# A minibinder for a Variovorax surface-adhesin E family protein

The target is a surface-adhesin E family protein from Variovorax, and the sequence used here may be just one domain of it.

Target sequence: MEGVEVKRWLVWILWSGMALHARAGTDWFTVVGDPKDPNANTVQIDPEAAVMQGARKNMYMRVSRSTRRLNWESLAYRSYEARVAFDCREKKAEYMIATFYPDPLWRGLPAITTDYADQPKPMELRDFDPNPTERIIRAACRGVGGDVRP

The starting design is a helical minibinder of 66 residues: MPPYFSAEDRRRIIRLFRRASDSEKFRRNPDYFDFFLDFMGMSDADLRSPANQDRLRAFLAALRAA

This is the structural model for those sequences.
Amino acid sequence: MEGVEVKRWLVWILWSGMALHARAGTDWFTVVGDPKDPNANTVQIDPEAAVMQGARKNMYMRVSRSTRRLNWESLAYRSYEARVAFDCREKKAEYMIATFYPDPLWRGLPAITTDYADQPKPMELRDFDPNPTERIIRAACRGVGGDVRP
Amino acid sequence: MPPYFSAEDRRRIIRLFRRASDSEKFRRNPDYFDFFLDFMGMSDADLRSPANQDRLRAFLAALRAA
Repeated sequence: MEGVEVKRWLVWILWSGMALHARAGTDWFTVVGDPKDPNANTVQIDPEAAVMQGARKNMYMRVSRSTRRLNWESLAYRSYEARVAFDCREKKAEYMIATFYPDPLWRGLPAITTDYADQPKPMELRDFDPNPTERIIRAACRGVGGDVRP
Repeated sequence: MPPYFSAEDRRRIIRLFRRASDSEKFRRNPDYFDFFLDFMGMSDADLRSPANQDRLRAFLAALRAA
């Protein structure tokens, strides 16, 4: 009976030690960029695994940048994985949790995982060409959670 | 195309689409992105319609060409 807490703690250790990031699917869809090129600006999503969490649709996403950038805490990164919450009526998206990597393409050990649930950060995806934001929102908001999208 | 798609058949097609999404040539045609999103939500009844069968055929042909 009490082994449940020990098992959960071991799962958290494995999560932290081997995969220090938000849950990521094994079957990514590339919206822009090239997931084999560390010099590309790349966005991948997992729309099949998108789920309702509370009143909003949530979807896993990952981004690799062609250059070093700073997050909201001024930590330098080259890539990140995130769970993003989508307001499908207002067509807005916010990061709920993100795992940042100093290396591109989600390689190596992550530097930090930051939980933004109390102060969510806007998903704006600046400096992408084409900018994938509209496609990502459509992917997250397809079907359930409101009206059928065109 | 058969009138049924098993869960395995659907996963297989989704894997093909995801694999092809790595290619910029495939991504250039927004019709395939839109169909990928629609396909993930289609029931077997939706897929039986002639229009959706034509979309699926065109999608699979484009994947082979990519």

The site centres on a target strand running from Phe29 to Val32. Nearby loops supply Asp27, Pro35, Pro47 and the acidic pair Asp46 and Glu48, while Arg135, Arg138 and Arg142 form a basic flank in and beside a helix. Every structure and change in binding described here comes from computation, not from experiment.

Each design is made from the working design, the best so far, and compared with it. At first this is the starting sequence.

## Around the target's Thr30 and Arg138

The first design combines R27K and F33N, and predicted binding is reduced. In helix 2 of the binder, Arg27 lies against the target's Thr30 and Val31 and hydrogen-bonds to the backbone of Gly33. The binder's Phe33, in helix 3, rests on the target's Phe29, Arg135 and Arg138. The mutant cannot be placed reliably, so its contacts are unknown. Lysine keeps the charge but lacks arginine's flat guanidinium group, and asparagine offers far less nonpolar surface than a ring, so either could be responsible.

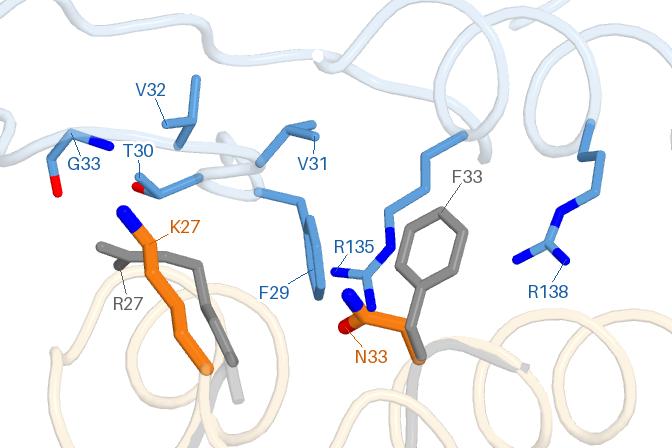
R27K and F33N near target residues Phe29 to Gly33, Arg135 and Arg138, with old side chains in gray, new ones in orange and the target's residues in blue. Throughout, dashed lines are the polar contacts of just the one model drawn; only those that persist from model to model count as bonds in the text.

With F17Y and D34S, the modelled interaction gets much weaker. The binder's Phe17, in helix 1, only grazes the target's Phe29, whereas Asp34 in helix 3 forms a salt bridge with the target's Arg138. No dependable arrangement emerges for the mutant. Serine cannot supply the negative charge, which is a plausible cause, though the hydroxyl added at position 17 may also matter.

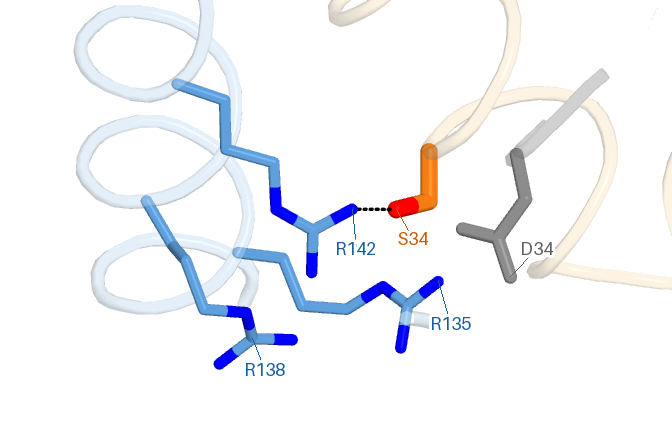
D34S beside the target's Arg135, Arg138 and Arg142.

Pairing D22W with F33D has a strongly negative predicted effect. Asp22, in the binder's first helix, hydrogen-bonds to the target's Thr30 and touches Pro35, a close polar fit that tryptophan is unlikely to copy. Aspartate at binder position 33 might seem suited to the nearby arginines, but it gives up the ring that covers the target's Phe29. How this mutant would sit is unresolved.

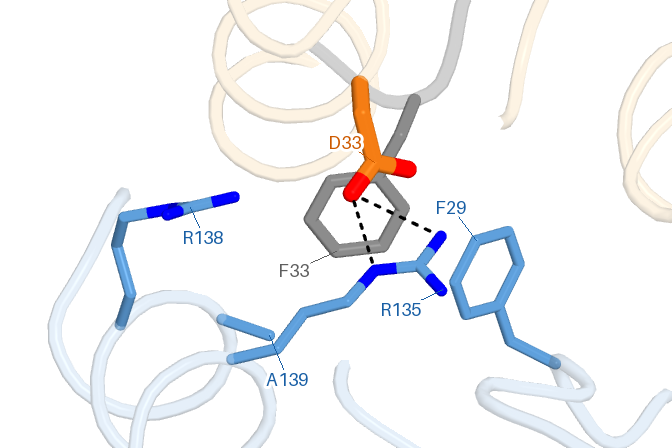
F33D with the target's Phe29, Arg135, Arg138 and Ala139.

## The Phe29 and Pro47 patch

Next come F36Y and A66L, and predicted binding is greatly improved. The binder's Phe36, in helix 3, lies against the target's Phe29 and Pro47, and tyrosine keeps both partners as the binder shifts position. Aromatic rings pack well against proline and against each other. Residue 66, at the binder's C-terminus, has no lasting contact with the target as either alanine or leucine. These contacts do not explain the gain or assign it to one mutation. Both are carried into the working design.

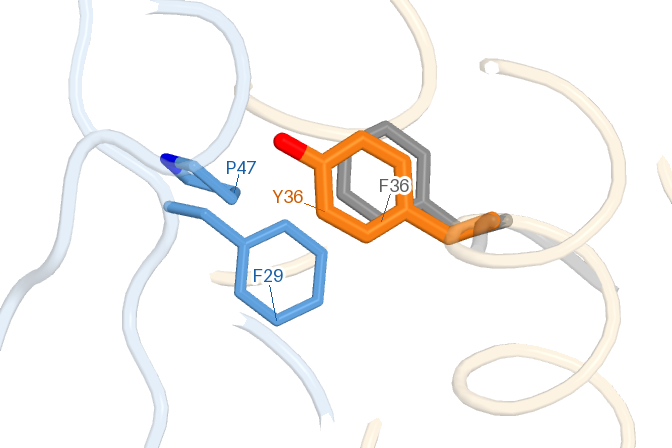
F36Y beside the target's Phe29 and Pro47, with the earlier binder superimposed on the new pose.

R15K with S21A makes the modelled interaction much weaker. Both sit in helix 1 of the binder, where Arg15 just brushes the target's Asp27, while Ser21 nestles against Phe29 and Thr30 and hydrogen-bonds to the Thr30 backbone. The mutant has no trustworthy placement. Alanine lacks serine's hydroxyl, which seems a larger loss than exchanging one peripheral positive charge for another.

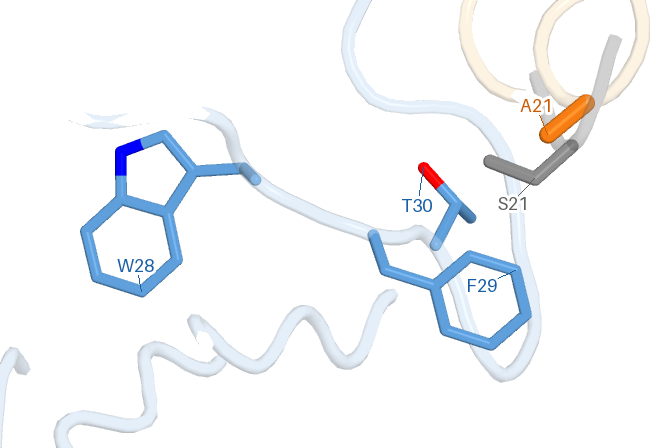
S21A next to the target's Trp28, Phe29 and Thr30.

For F33K and Y36D, the predicted effect is strongly negative. This design replaces both helix 3 rings that rest on the target's Phe29, and its position on the target is uncertain. In the earlier arrangement, lysine would face the target's Arg135 and Arg138, and aspartate would meet the nonpolar Pro47. Charge repulsion and lost packing could both contribute.

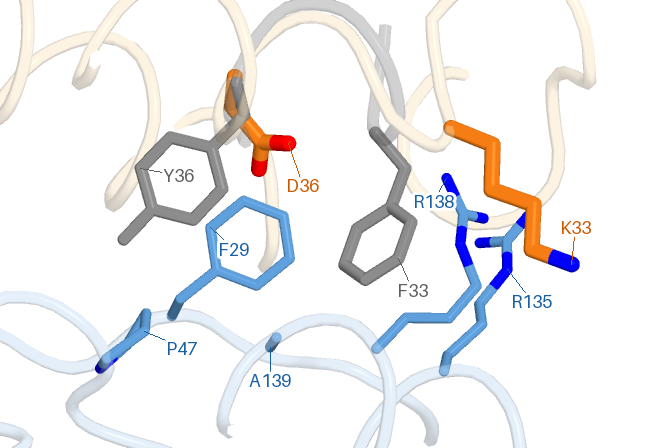
F33K and Y36D, superimposed on the earlier pose, with the target's Phe29, Pro47, Arg135 and Arg138.

Predicted binding is also sharply reduced by D34L and Y36A. Leucine cannot form the binder's salt bridge to the target's Arg138, and alanine is too short to span Phe29 and Pro47 as tyrosine does. No reliable complex is available to inspect, but extra nonpolar surface beside an arginine seems a poor trade for those interactions.

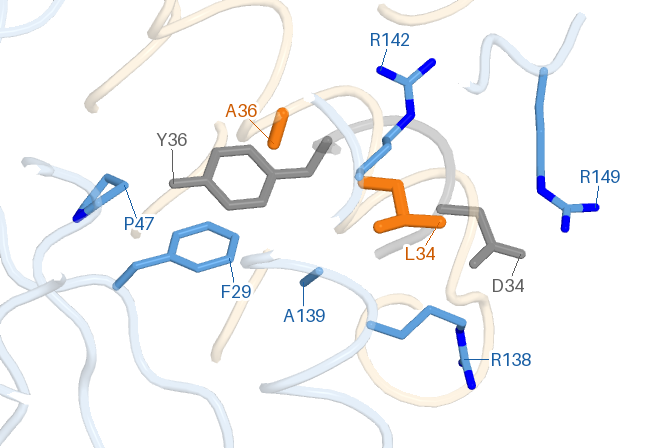
Y36A and D34L near the target's Phe29, Pro47, Arg138 and Arg142.

The design carrying P30A and Y36M shows a large reduction in predicted binding. The binder's Pro30, in helix 3, skims the target's Arg135, and alanine makes no consistent contact. Methionine at position 36 still reaches the target's Phe29 but loses Pro47. The binder moves, bringing its Phe33 against the target's Val31, while its Arg18 loses a hydrogen bond to the Asp27 backbone and salt bridges to Asp46 and Glu48. A ring at position 36 may help hold the whole binder in register, although losing proline's rigidity could also play a part.

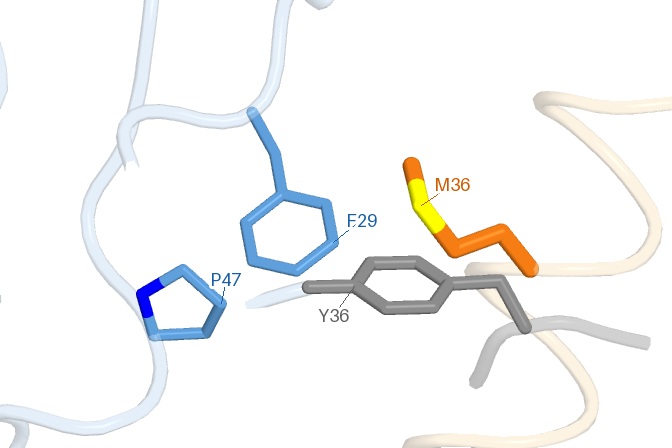
Y36M with the target's Phe29 and Pro47.

## Helix 3 and the Thr30 strand

When D38L joins M40K, the modelled interaction gets far weaker. In helix 3 of the working design, Asp38 forms a salt bridge with the target's Arg149 but also lies near the like-charged Asp147. Met40 fits against the target's Pro47, Glu48 and Arg142. Leucine would remove the attraction along with the repulsion, and lysine would bring a charge to a partly nonpolar spot. The mutant's placement is too uncertain to tell which matters.

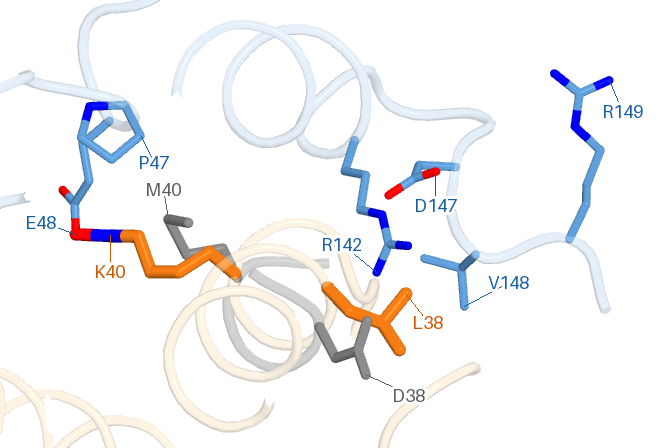
M40K and D38L among the target's Pro47, Glu48, Arg142, Asp147 and Arg149.

S21N and F33Q together have a strongly negative predicted effect. The binder's Asn21 keeps the hydrogen bond to the target's Thr30 backbone but no longer packs against that residue. Its Gln33 still touches Phe29, stops packing on the arginines, and hydrogen-bonds to Arg135 and the backbone of Thr30 and Val31.

As the binder shifts, its Arg18 and Asp34 gain salt bridges to the target's Asp27 and Arg135, respectively. However, Arg18 leaves Trp28, and the binder's Asp22 loses Thr30 and Pro35. New polar bonds need not be a net gain, since they replace bonds to water, and here they apparently fail to offset what is lost.

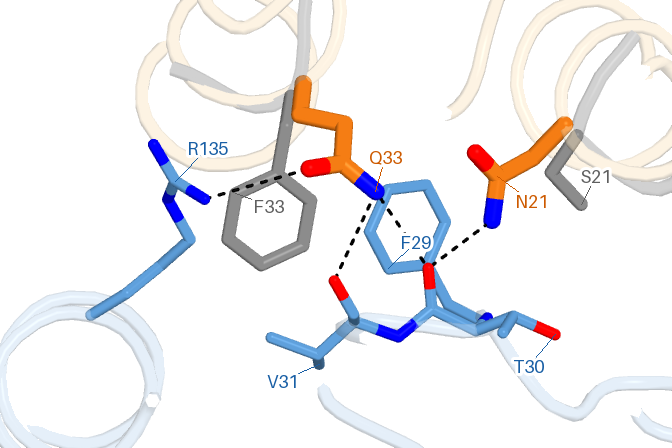
F33Q and S21N with the target's Phe29, Thr30, Val31 and Arg135, the earlier binder superimposed on the new pose.

Combining D22W with D38N greatly reduces predicted binding. Tryptophan again replaces the small binder residue that meets the target's Thr30 and Pro35, while asparagine removes the charge that pairs with Arg149. The mutant finds no convincing position. Crowding at position 22 would fit both tryptophan designs, but each includes another potentially costly mutation.

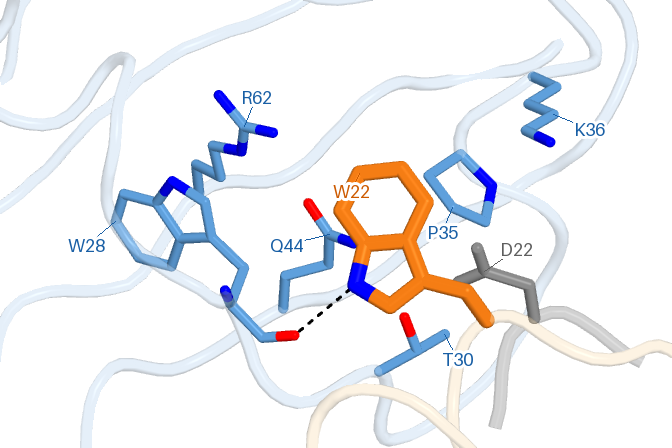
D22W near the target's Trp28, Thr30, Pro35 and Gln44.

## Helix 1 and the acidic loops

With R18M and R27G, the predicted effect is strongly negative. The binder's Arg18, in helix 1, lies along the target's Asp27, Trp28 and Phe29, hydrogen-bonds to the Asp27 backbone, and forms salt bridges with Asp46 and Glu48. Methionine could mimic its nonpolar stem but not its charged tip. Glycine removes the binder's Arg27 side chain, which now covers the target's Thr30 to Val32, and may loosen helix 2. The resulting complex cannot be modelled with confidence.

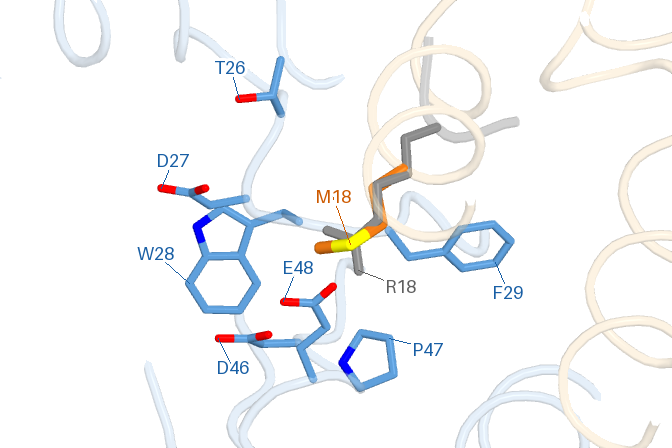
R18M among the target's Asp27, Trp28, Phe29, Asp46 and Glu48.

The modelled interaction gets much weaker with R18E and D34P. Glutamate at binder position 18 would face the target's Asp46 and Glu48, turning attraction into repulsion. Proline at position 34 cannot pair with the target's Arg138 and may distort helix 3. Either could explain the outcome, and the mutant has no well-defined pose.

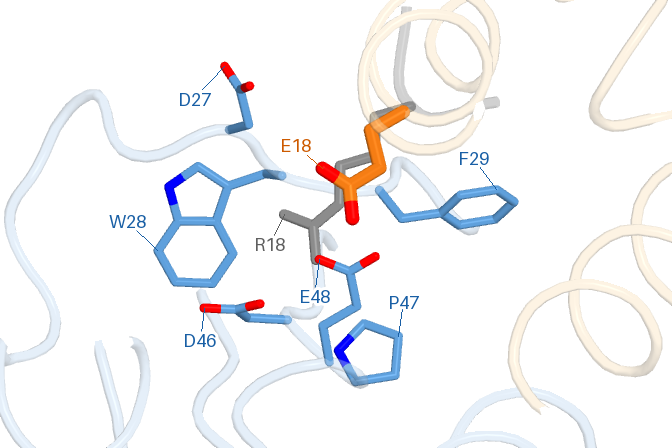
R18E, superimposed on the earlier pose, beside the target's Asp27, Trp28, Asp46 and Glu48.

I14L and D22N, both in helix 1, improve predicted binding. Leucine rests against the target's Glu48 as isoleucine does, and asparagine preserves the hydrogen bond to Thr30 and the contact with Pro35. The binder shifts, and its Arg18 gains packing against Glu48 while giving up the Asp46 salt bridge. Leucine generally favors helices more than isoleucine, and asparagine keeps aspartate's size without its charge. Either might help, but the contacts do not single out a cause. Both mutations join the working design.

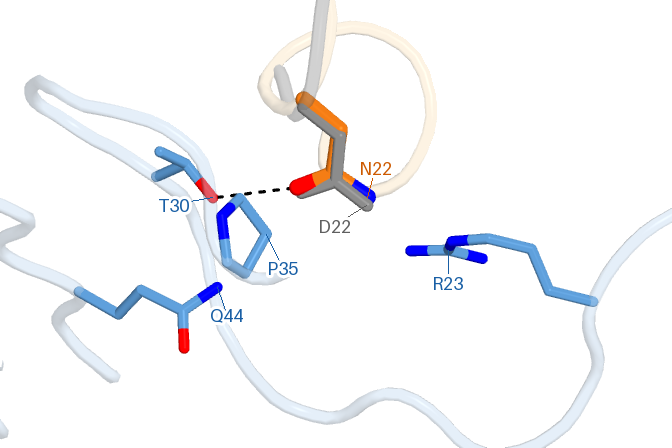
D22N near the target's Thr30, Pro35 and Gln44, with the earlier binder superimposed on the new pose.

## Met40, Ser21 and helix 5 of the binder

For M40V with A58R, the predicted effect is negative. Where the binder's methionine reaches the target's Pro47, Glu48 and Arg142, the shorter valine only grazes Glu48. Position 58, in helix 5, has no stable target contact before or after, so lost packing at position 40 is the likelier explanation.

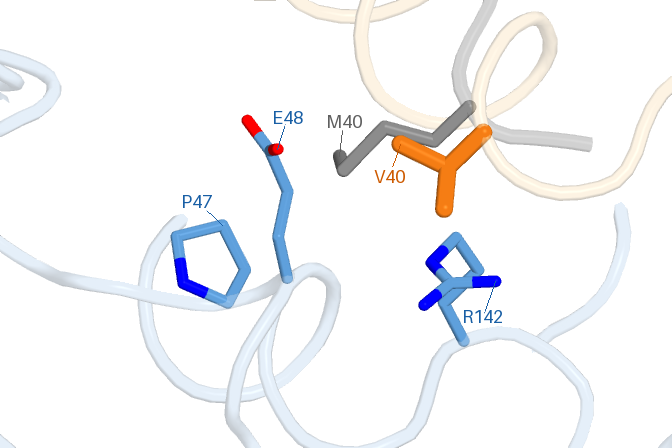
M40V with the target's Pro47, Glu48 and Arg142.

Pairing M40V with R55W makes the modelled interaction much weaker. Here valine touches the target's Glu48 and Arg142 but again misses Pro47. The binder moves, so its Arg18 and Tyr36 stop packing on Glu48 and its Arg27 leaves Val31. Neither residue at position 55, in helix 5, engages the target steadily. The larger drop than in the previous design suggests that the helix 5 mutations matter indirectly, perhaps through the binder's fold.

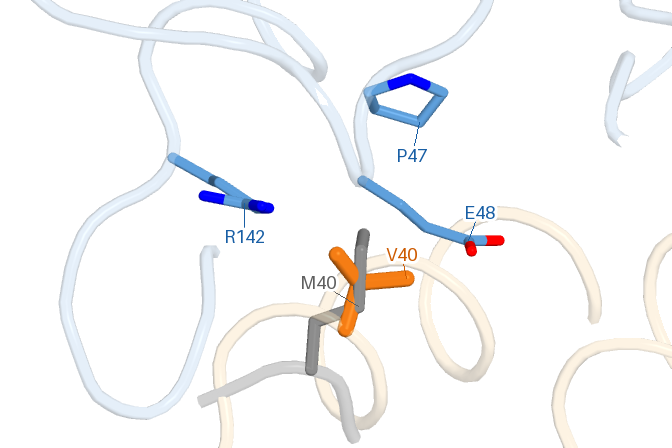
M40V, in the design with R55W, beside the target's Pro47, Glu48 and Arg142.

S21N with L56Q sharply reduces predicted binding. The binder's Asn21 retains serine's packing on the target's Phe29 and Thr30 and its backbone hydrogen bond. Yet the binder shifts, its Arg18 stops packing on Glu48, and its Arg27 loses Val31 and Val32. The larger asparagine may displace the binder, consistent with the shift in the other S21N design. Position 56 has no regular target contact, but a polar glutamine there could unsettle the binder's own packing.

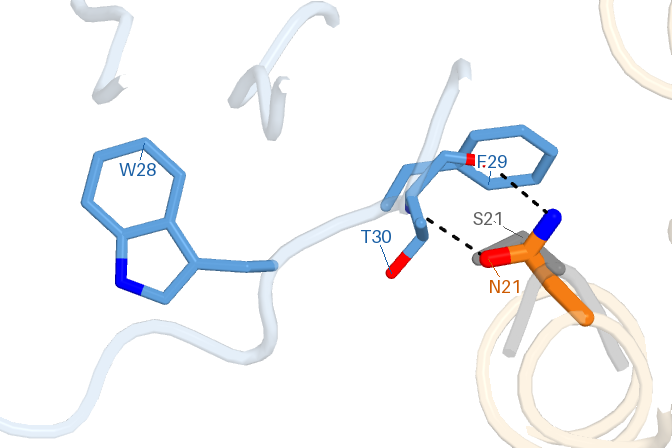
S21N next to the target's Trp28, Phe29 and Thr30.

## The whole interface

The best design overall carries I14L, D22N, F36Y and A66L. Its predicted binding is greatly improved over the start, and its interface is modelled with confidence. In this complex, the binder's Tyr36 also packs against and hydrogen-bonds to the target's Glu48.

Final sequence: MPPYFSAEDRRRILRLFRRASNSEKFRRNPDYFDFYLDFMGMSDADLRSPANQDRLRAFLAALRAL

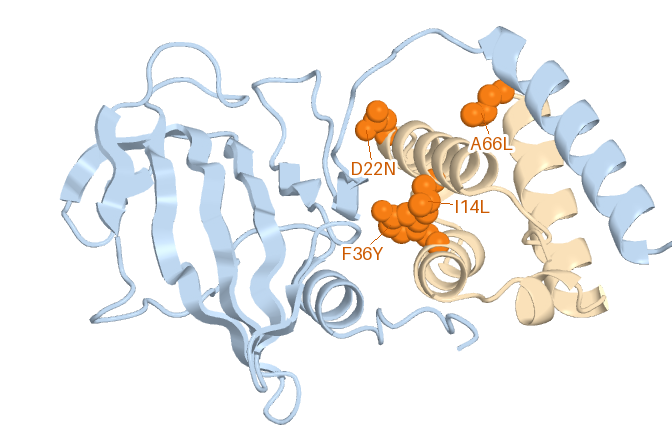
The final complex, with the target in pale blue, the binder in pale orange and side chains that differ from the start as orange spheres.

Because mutations come in pairs, preferences at single positions remain inferences. The predictions favor aromatic rings at binder positions 33 and 36 over the target's Phe29, with tyrosine at 36 reaching Pro47 and Glu48. A long nonpolar methionine at 40 also covers Pro47, and leucine at 14 rests on Glu48. Along the target's strand, they favor a small serine at binder position 21, a compact hydrogen-bonding residue such as asparagine at 22, and arginine at 27.

The favored charges complement the target: the binder's Arg18 faces Glu48, and its Asp34 faces Arg138, beside which Leu37 packs. The predictions argue against removing these charges, replacing either ring with a polar or nonaromatic side chain, adding bulk at 21 or 22, or shortening residue 40. They also advise caution in helix 5, where mutations may matter without touching the target.